Interviewer: The most distinctive feature of this site is a tyrosine that follows a proline near the end of a target helix, where a binder can reach its aromatic ring. The target is a carboxymuconolactone decarboxylase-like domain-containing protein, and the binder is a 94-residue minibinder.
Target sequence: MYHERIALSAVSPQAVKIIIELDDVLQQEALIDDRLRELVRIRISQINGCAYFLGGRSKELLRLGDTQERLHQLAGWRDSRLFSATERAALALAESMTWLQSEGVSDEEYGEAERLLGPYNLGNLIMTISLCNALDRMCMTARLHPPS
Starting binder sequence: GEKSPKEKLIELLEFKIDANKKRIEHNNERKKEIKEEIEKLEDEIDSSDDDDENEENEEIIEDFENDLETSQKKKPKTQKQITILKKELKAAKS

Predicted complex (target, then binder):
Amino acid sequence: MYHERIALSAVSPQAVKIIIELDDVLQQEALIDDRLRELVRIRISQINGCAYFLGGRSKELLRLGDTQERLHQLAGWRDSRLFSATERAALALAESMTWLQSEGVSDEEYGEAERLLGPYNLGNLIMTISLCNALDRMCMTARLHPPS
Amino acid sequence: GEKSPKEKLIELLEFKIDANKKRIEHNNERKKEIKEEIEKLEDEIDSSDDDDENEENEEIIEDFENDLETSQKKKPKTQKQITILKKELKAAKS
Repeated sequence: MYHERIALSAVSPQAVKIIIELDDVLQQEALIDDRLRELVRIRISQINGCAYFLGGRSKELLRLGDTQERLHQLAGWRDSRLFSATERAALALAESMTWLQSEGVSDEEYGEAERLLGPYNLGNLIMTISLCNALDRMCMTARLHPPS
Repeated sequence: GEKSPKEKLIELLEFKIDANKKRIEHNNERKKEIKEEIEKLEDEIDSSDDDDENEENEEIIEDFENDLETSQKKKPKTQKQITILKKELKAAKS
């Protein structure tokens, strides 16, 4: 049923290499907690429905020492007490940028993220969120499958 | 004109070293920002009788203190990368 439609790495190997390298650069440049970075990336894949990355990113979160309980509550983070103010600001930004409807990211939401993350972390996170959405779209359209 | 592969490698290594140095600068600036925010919140707690607001501010302070620890852990990794890149640059120039 879900067969790979197209091998993007065969069609555009240089572009795929550059995108993977960009993902590595953003991770290396990140000053936020690695677990928070993965929580944001998981939340984006939950919203987009990208099974390929959702599985891998969830495994990485747990390898980094986070808990199953936080992972299971992530989709309901607004109603959970398990996430810090900084984590909530990052997750709110990720949702707003992923759904990116009528007004985009409000000035209030942007300002709160900037206060809790600082301008450097906010910039790195904006780029990370954008790339995560791009990767999800590529994988879902090409119908990539999780490695078995 | 067109640069040799050796000249291109040297430029790439110099660019990567500069990028990592700038990352240390951003890390240091973030730590300073966090400390200033903590001080502001502590002053607000000292001057306020609002128990709910003070509890919320204390939780944010704890979050910022955790962020300081994260920032401190990231800096040695970046410094190690600069050291590695400087060795590669020296070898490329020899």
How does the starting design meet that tyrosine, and what surrounds it?

Designer: The tyrosine is the target's Tyr120, and the binder's His26 packs against it. Structures and binding outcomes alike are computed from modelled complexes, not measured, so whether any of these designs really binds is unknown.

Two binder helices cover the site. On helix 1, Arg23 and Asn27 lie over the target's Gln28 to Leu31 stretch, while Arg30 hydrogen-bonds to the backbone of Leu116 and Leu117. On helix 2, Asp63, Phe64 and Asp67 face the target's Ser84 to Thr86 and Leu116. Farther along, Thr70 and Lys74 reach the loop from Ala30 to Asp34.

Interviewer: Start with helix 2. Classify the effect of Ile60→Leu + Thr70→Tyr on interface affinity: enhancing, neutral or detrimental?

Designer: Enhancing, by prediction, and plainly so. This variant becomes the current lead, carrying Leu60 and Tyr70. Residue 60 grazes the target's Ala85, Arg115 and Leu116 both before and after. Residue 70 changes more: threonine packs on Asp33, whereas tyrosine covers Ile32 as well, probably because its ring is larger. Elsewhere, the binder's Glu37 gains a salt bridge with the target's Arg115, while Lys74 loses its salt bridge with Asp34 and its hydrogen bond to the backbone of Ile32. The two mutations arrive together, so neither can claim the gain.

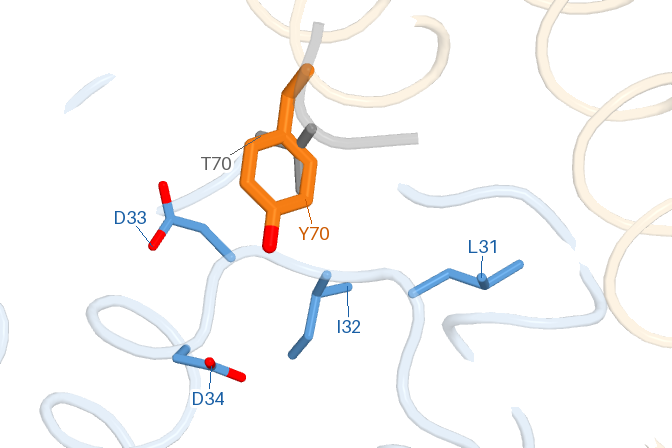
Close-up of Thr70→Tyr, with the old side chain in gray, the new one in orange and the target's Leu31, Ile32, Asp33 and Asp34 in blue. These views use one predicted model apiece and draw its polar contacts as dashes; the text follows the consensus of the predictions, so the two can differ.

Interviewer: Next, two long, positively charged residues give way to uncharged ones: Arg30→Met + Lys74→Phe. Does the pair confer improved recognition of the target?

Designer: No, predicted recognition worsens, and by a large margin. The current lead stays. In it, Arg30 on helix 1 hydrogen-bonds to the backbone of the target's Leu116 and Leu117 and packs on Leu117 and Gly118. Lys74 on helix 2 hydrogen-bonds to the backbone of Ala30 and packs on Leu31. With Met30 and Phe74, the model finds no placement worth trusting, so there are no new contacts to read. A likely reason is that neither new side chain can make those hydrogen bonds, though the variant doesn't show which loss matters more.

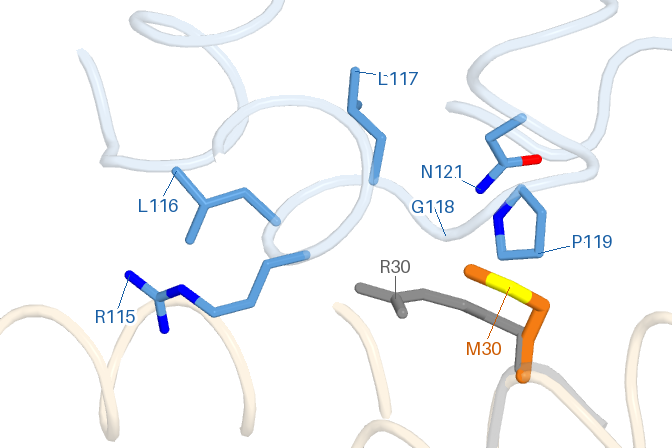
Close-up of Arg30→Met, with the variant laid onto the earlier design's pose beside the target's Arg115, Leu116, Leu117, Gly118, Pro119 and Asn121.

Interviewer: Describe the change in predicted affinity resulting from Arg30→Ala + Tyr70→Asn.

Designer: Predicted affinity falls sharply, so the current lead is unchanged. Alanine at 30 is too short to replace arginine's hydrogen bonds to the backbone of Leu116 and Leu117. Asparagine at 70 is smaller than the tyrosine that packs on Ile32 and Asp33. Once again the modelled complex is too uncertain to show replacement contacts. Lost reach at both positions is a reasonable inference, but this variant can't divide the damage between them.

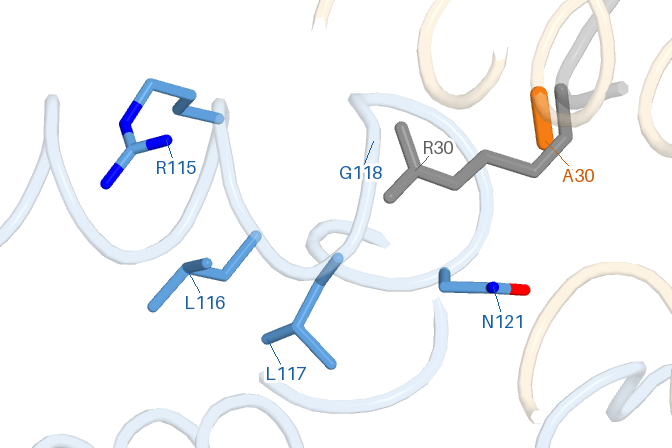
Close-up of Arg30→Ala, with the variant laid onto the earlier design's pose beside the target's Arg115, Leu116, Leu117, Gly118 and Asn121.

Interviewer: Leu12→Phe puts an aromatic ring near the start of helix 1. Is it likely to be harmful to binding?

Designer: No, it is likely neutral, and the current lead keeps Leu12. Leucine has no steady contact with the target in the model, and neither does phenylalanine. The larger side chain seems to have nothing on the target to press against, which would explain why the prediction hardly moves.

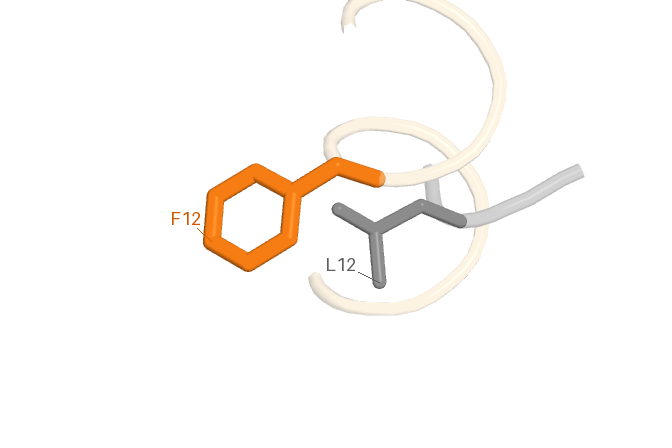
Close-up of Leu12→Phe, where no target residue is close enough to be drawn.

Interviewer: What happens to binding in the Glu37→Lys variant, where a negative charge becomes a positive one?

Designer: It likely goes down, a plain loss but not a collapse. The current lead keeps Glu37. That residue sits on helix 1, where it packs on the target's Arg115 and forms a salt bridge with it. Lysine still finds a hydrogen bond to the backbone of Arg115, but the salt bridge is gone. Charge offers the likely explanation: glutamate attracts an arginine, while lysine repels it.

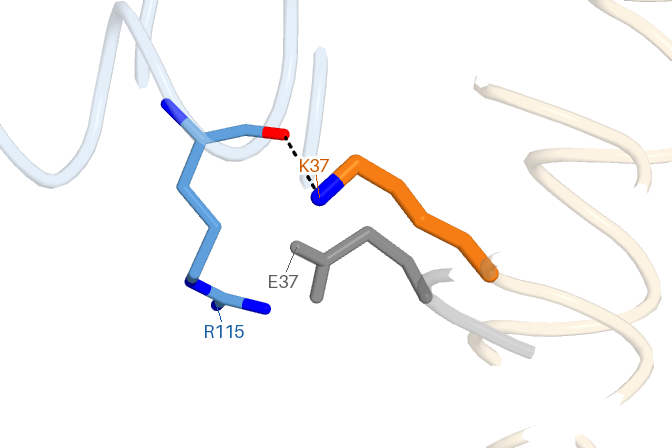
Close-up of Glu37→Lys beside the target's Arg115.

Interviewer: Back to the tyrosine. Does His26→Tyr favour binding or disfavour it?

Designer: It disfavours binding, according to the prediction, and the drop is plain. His26 stays in the current lead. On helix 1, histidine packs on the target's Tyr120, and the replacement tyrosine packs on the same residue. Both side chains are aromatic, and the listed contact survives, so the contacts don't explain the loss.

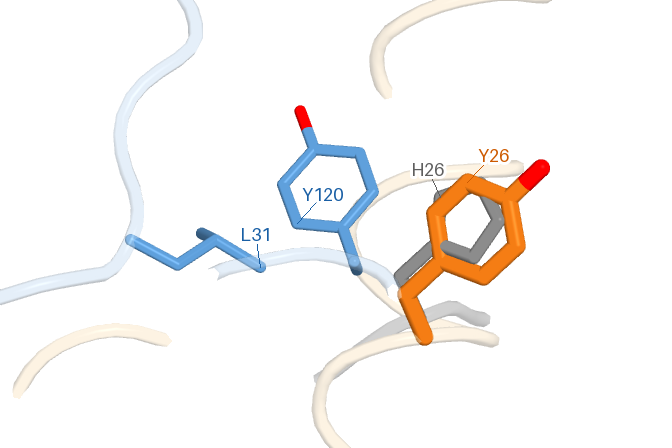
Close-up of His26→Tyr beside the target's Leu31 and Tyr120.

Interviewer: One turn earlier on helix 1, how would you classify Arg23→Thr: enhancing, neutral or detrimental?

Designer: Detrimental, with a large predicted loss. The current lead retains Arg23, whose long side chain packs on the target's Glu29. Threonine is much shorter, and the model no longer settles on a dependable arrangement of the two proteins. The likely problem is that threonine covers too little of the target here.

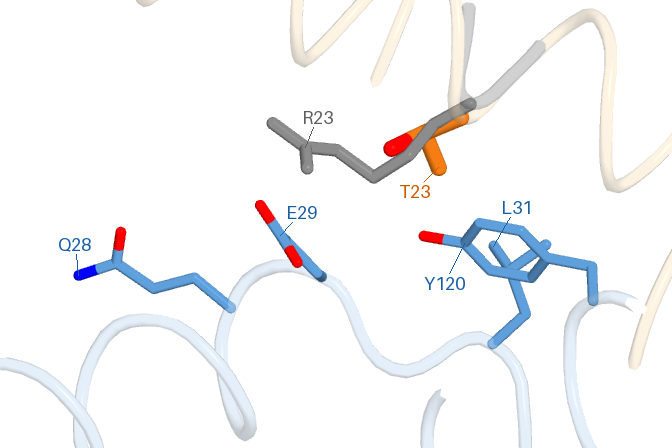
Close-up of Arg23→Thr, with the variant laid onto the earlier design's pose beside the target's Gln28, Glu29, Leu31 and Tyr120.

Interviewer: Now two aromatic residues change at once, one on each helix: His26→Val + Phe64→Glu. Does this improve recognition of the target?

Designer: No, predicted recognition worsens badly, and the current lead holds. Before the change, His26 packs on the target's Tyr120 and Phe64 packs on Leu116. Afterward, the predicted pose is too unsure to support any contact. Placing a charged glutamate where phenylalanine met a nonpolar leucine is a plausible cause, but valine at 26 changes too, and the variant doesn't separate them.

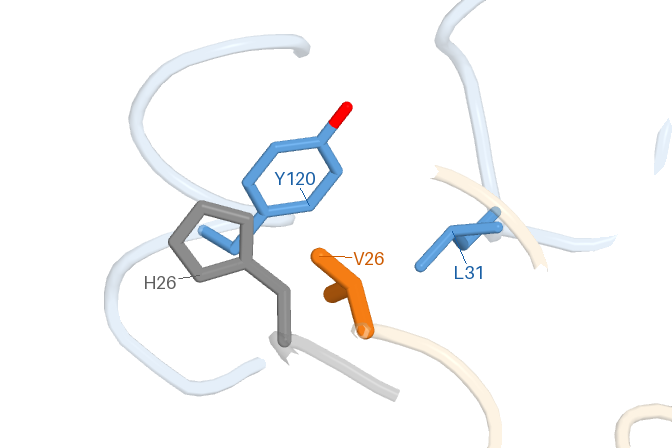
Close-up of His26→Val beside the target's Leu31 and Tyr120.

Interviewer: Asp67→Asn is a subtler swap, similar in size but without the charge. Describe the change in predicted affinity.

Designer: Predicted affinity rises plainly, and Asn67 joins Leu60 and Tyr70 in the current lead. Residue 67 is on helix 2, and its hydrogen bond to the target's Thr86 is present with either side chain. The neighbourhood does shift. Asp63 gives up Ser84 and the backbone of Ala85 for hydrogen bonds to Thr86, both side chain and backbone, and Arg30 adds one to the backbone of Arg115. Removing one of two nearby negative charges may ease repulsion between residues 63 and 67.

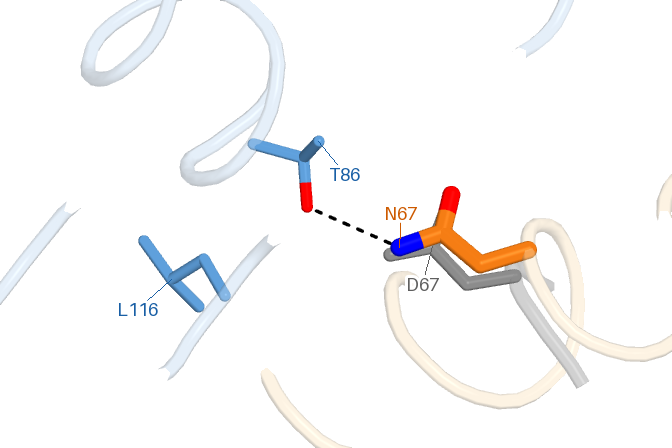
Close-up of Asp67→Asn beside the target's Thr86 and Leu116.

Interviewer: Is Phe64→Trp, one large aromatic for another on helix 2, likely to be harmful to binding?

Designer: Yes, likely harmful, to a plain degree, so Phe64 remains in the current lead. Phenylalanine packs on the target's Leu116, and tryptophan does too. The binder's Arg23 even picks up packing on Tyr120. The contact list therefore doesn't account for the loss; tryptophan's extra bulk may fit less well, but that is only a guess.

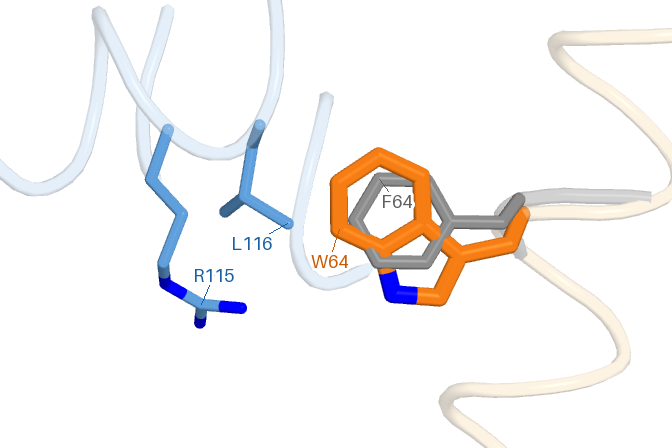
Close-up of Phe64→Trp beside the target's Arg115 and Leu116.

Interviewer: What happens to binding in the Asn20→Arg variant, which adds a positive charge on helix 1?

Designer: It likely stays put, and the current lead keeps Asn20. Asparagine makes no steady contact with the target, and arginine makes none either. Without a partner on the target, the added charge appears to have little to act on.

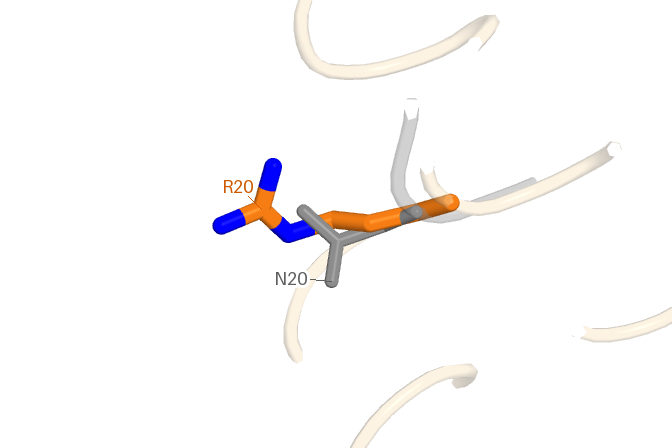
Close-up of Asn20→Arg, where no target residue is close enough to be drawn.

Interviewer: Position 23 again, this time with a nonpolar side chain. Does Arg23→Leu favour binding or disfavour it?

Designer: It favours binding, with a plain predicted gain, and Leu23 enters the current lead. Arginine packs on the target's Glu29 and Leu31. Leucine keeps both and adds Tyr120, the tyrosine that His26 also covers. Leucine's nonpolar surface probably suits Leu31 and the tyrosine ring. The gain comes even though Arg30 drops its hydrogen bond to the backbone of Arg115.

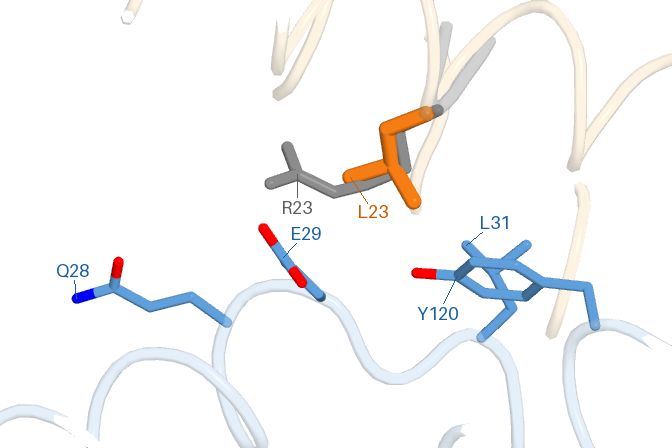
Close-up of Arg23→Leu beside the target's Gln28, Glu29, Leu31 and Tyr120.

Interviewer: With Leu23 in place, Asn20→Arg can be asked about afresh. Enhancing, neutral or detrimental?

Designer: Neutral, by prediction, so Asn20 stays in the current lead. Asparagine still has no steady target contact. Arginine now grazes the target's Gln28, but so light a touch probably adds little.

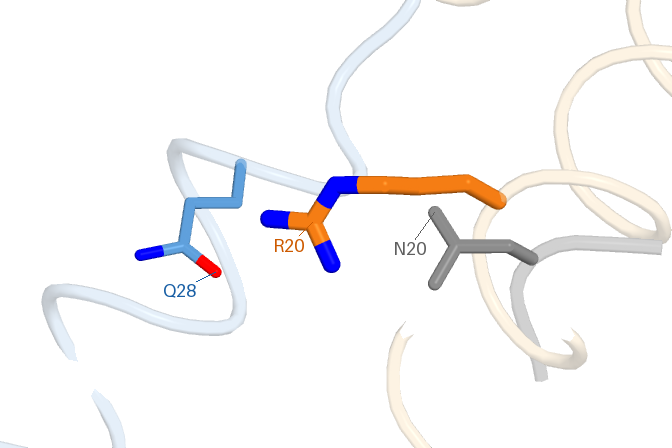
Close-up of Asn20→Arg beside the target's Gln28.

Interviewer: Ser71→Gly strips a helix 2 residue of its side chain. Does that improve recognition?

Designer: No; predicted recognition is essentially unaffected, and the current lead keeps Ser71. Serine only brushes the target's Leu31, and glycine loses even that. Meanwhile the neighbouring Tyr70 packs on Leu31, which may make up for the small loss.

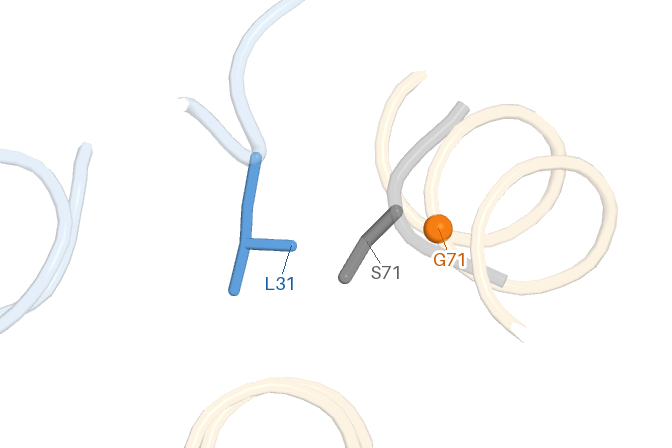
Close-up of Ser71→Gly beside the target's Leu31.

Interviewer: Arg30→Ala appeared earlier with a second mutation. Describe the change in predicted affinity when it stands alone.

Designer: Predicted affinity falls by a large margin, and the current lead keeps Arg30. Here the effect belongs to position 30. Arginine hydrogen-bonds to the backbone of the target's Leu116 and Leu117 and packs on Leu117 and Gly118; alanine has no steady contact with the target. The small, nonpolar side chain can't supply those hydrogen bonds, which likely explains much of the loss.

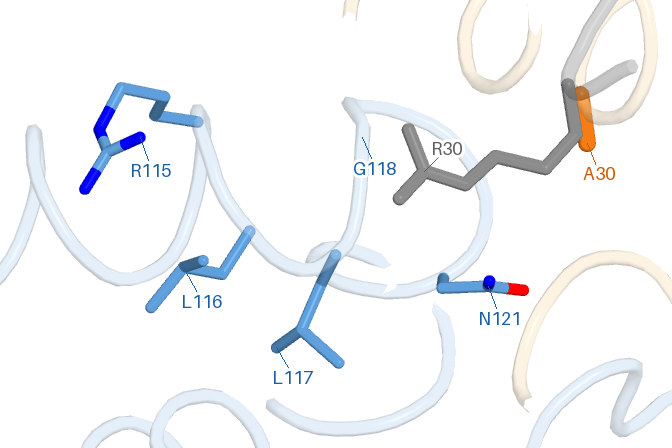
Close-up of Arg30→Ala beside the target's Arg115, Leu116, Leu117, Gly118 and Asn121.

Interviewer: Last, Leu12→Phe + Glu56→Phe places a new aromatic on each helix. Is the pair likely to be harmful to binding?

Designer: No, likely neutral, and neither mutation is carried forward. Residues 12 and 56 have no steady target contact before or after the change. Extra aromatic surface probably does little for binding where the target is out of reach.

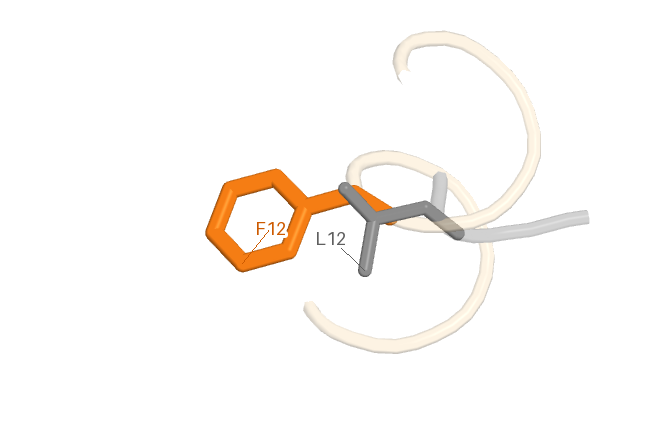
Close-up of Leu12→Phe, where no target residue is close enough to be drawn.

Interviewer: Which design is best overall, then?

Designer: The one carrying Arg23→Leu, Ile60→Leu, Asp67→Asn and Thr70→Tyr. It is predicted to be far better than the starting design, with a confidently modelled interface.
Final binder sequence: GEKSPKEKLIELLEFKIDANKKLIEHNNERKKEIKEEIEKLEDEIDSSDDDDENEENEELIEDFENNLEYSQKKKPKTQKQITILKKELKAAKS

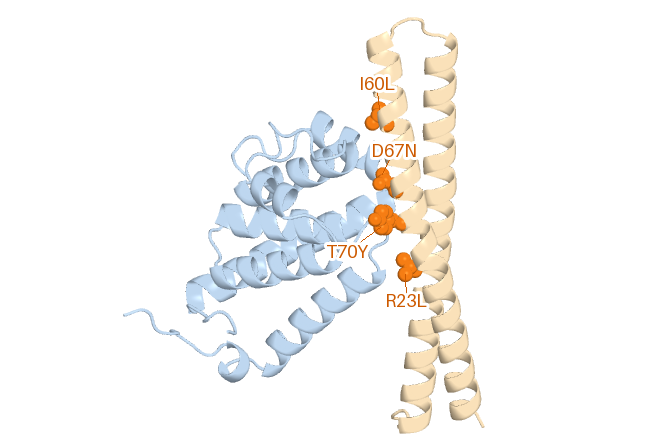
The whole final complex, with the target in pale blue, the binder in pale orange and the side chains that differ from the start shown as orange spheres.

Interviewer: What does this target want from a binder?

Designer: The predictions favor a long, hydrogen-bonding side chain at binder position 30, where arginine reaches the backbone of the target's Leu116 and Leu117. That is the firmest lesson, because alanine alone brings a large predicted loss.

Around the target's Leu31 and Tyr120, they favor a nonpolar side chain with some reach at position 23: leucine beats arginine, and threonine does far worse. Histidine is the best choice tried at 26. Tyrosine is worse there, while valine was tried only alongside another change. At 64, phenylalanine suits Leu116 better than tryptophan does, and glutamate looks risky, though it came paired with that valine.

Near Thr86, an uncharged asparagine at 67 is preferred to aspartate, with Asp63 supplying hydrogen bonds beside it. At 37, opposite the target's Arg115, a negative charge is preferred to a positive one.

Toward the target's Ala30 to Arg35 stretch, Tyr70 packs on Asp33 and hydrogen-bonds to Asp33 and Arg35 in the final model. It looks useful, but it arrived with Leu60, and its swap to asparagine came with the loss of Arg30. Lys74 hydrogen-bonds to the backbone of Ala30 and packs on Leu31, so keeping it seems prudent, though it was never changed alone.

The things to avoid are short side chains at 23 and 30, and a positive charge facing Arg115. Changes at 12, 20, 56 and 71 have little predicted effect, so effort is better spent on the positions that meet the target.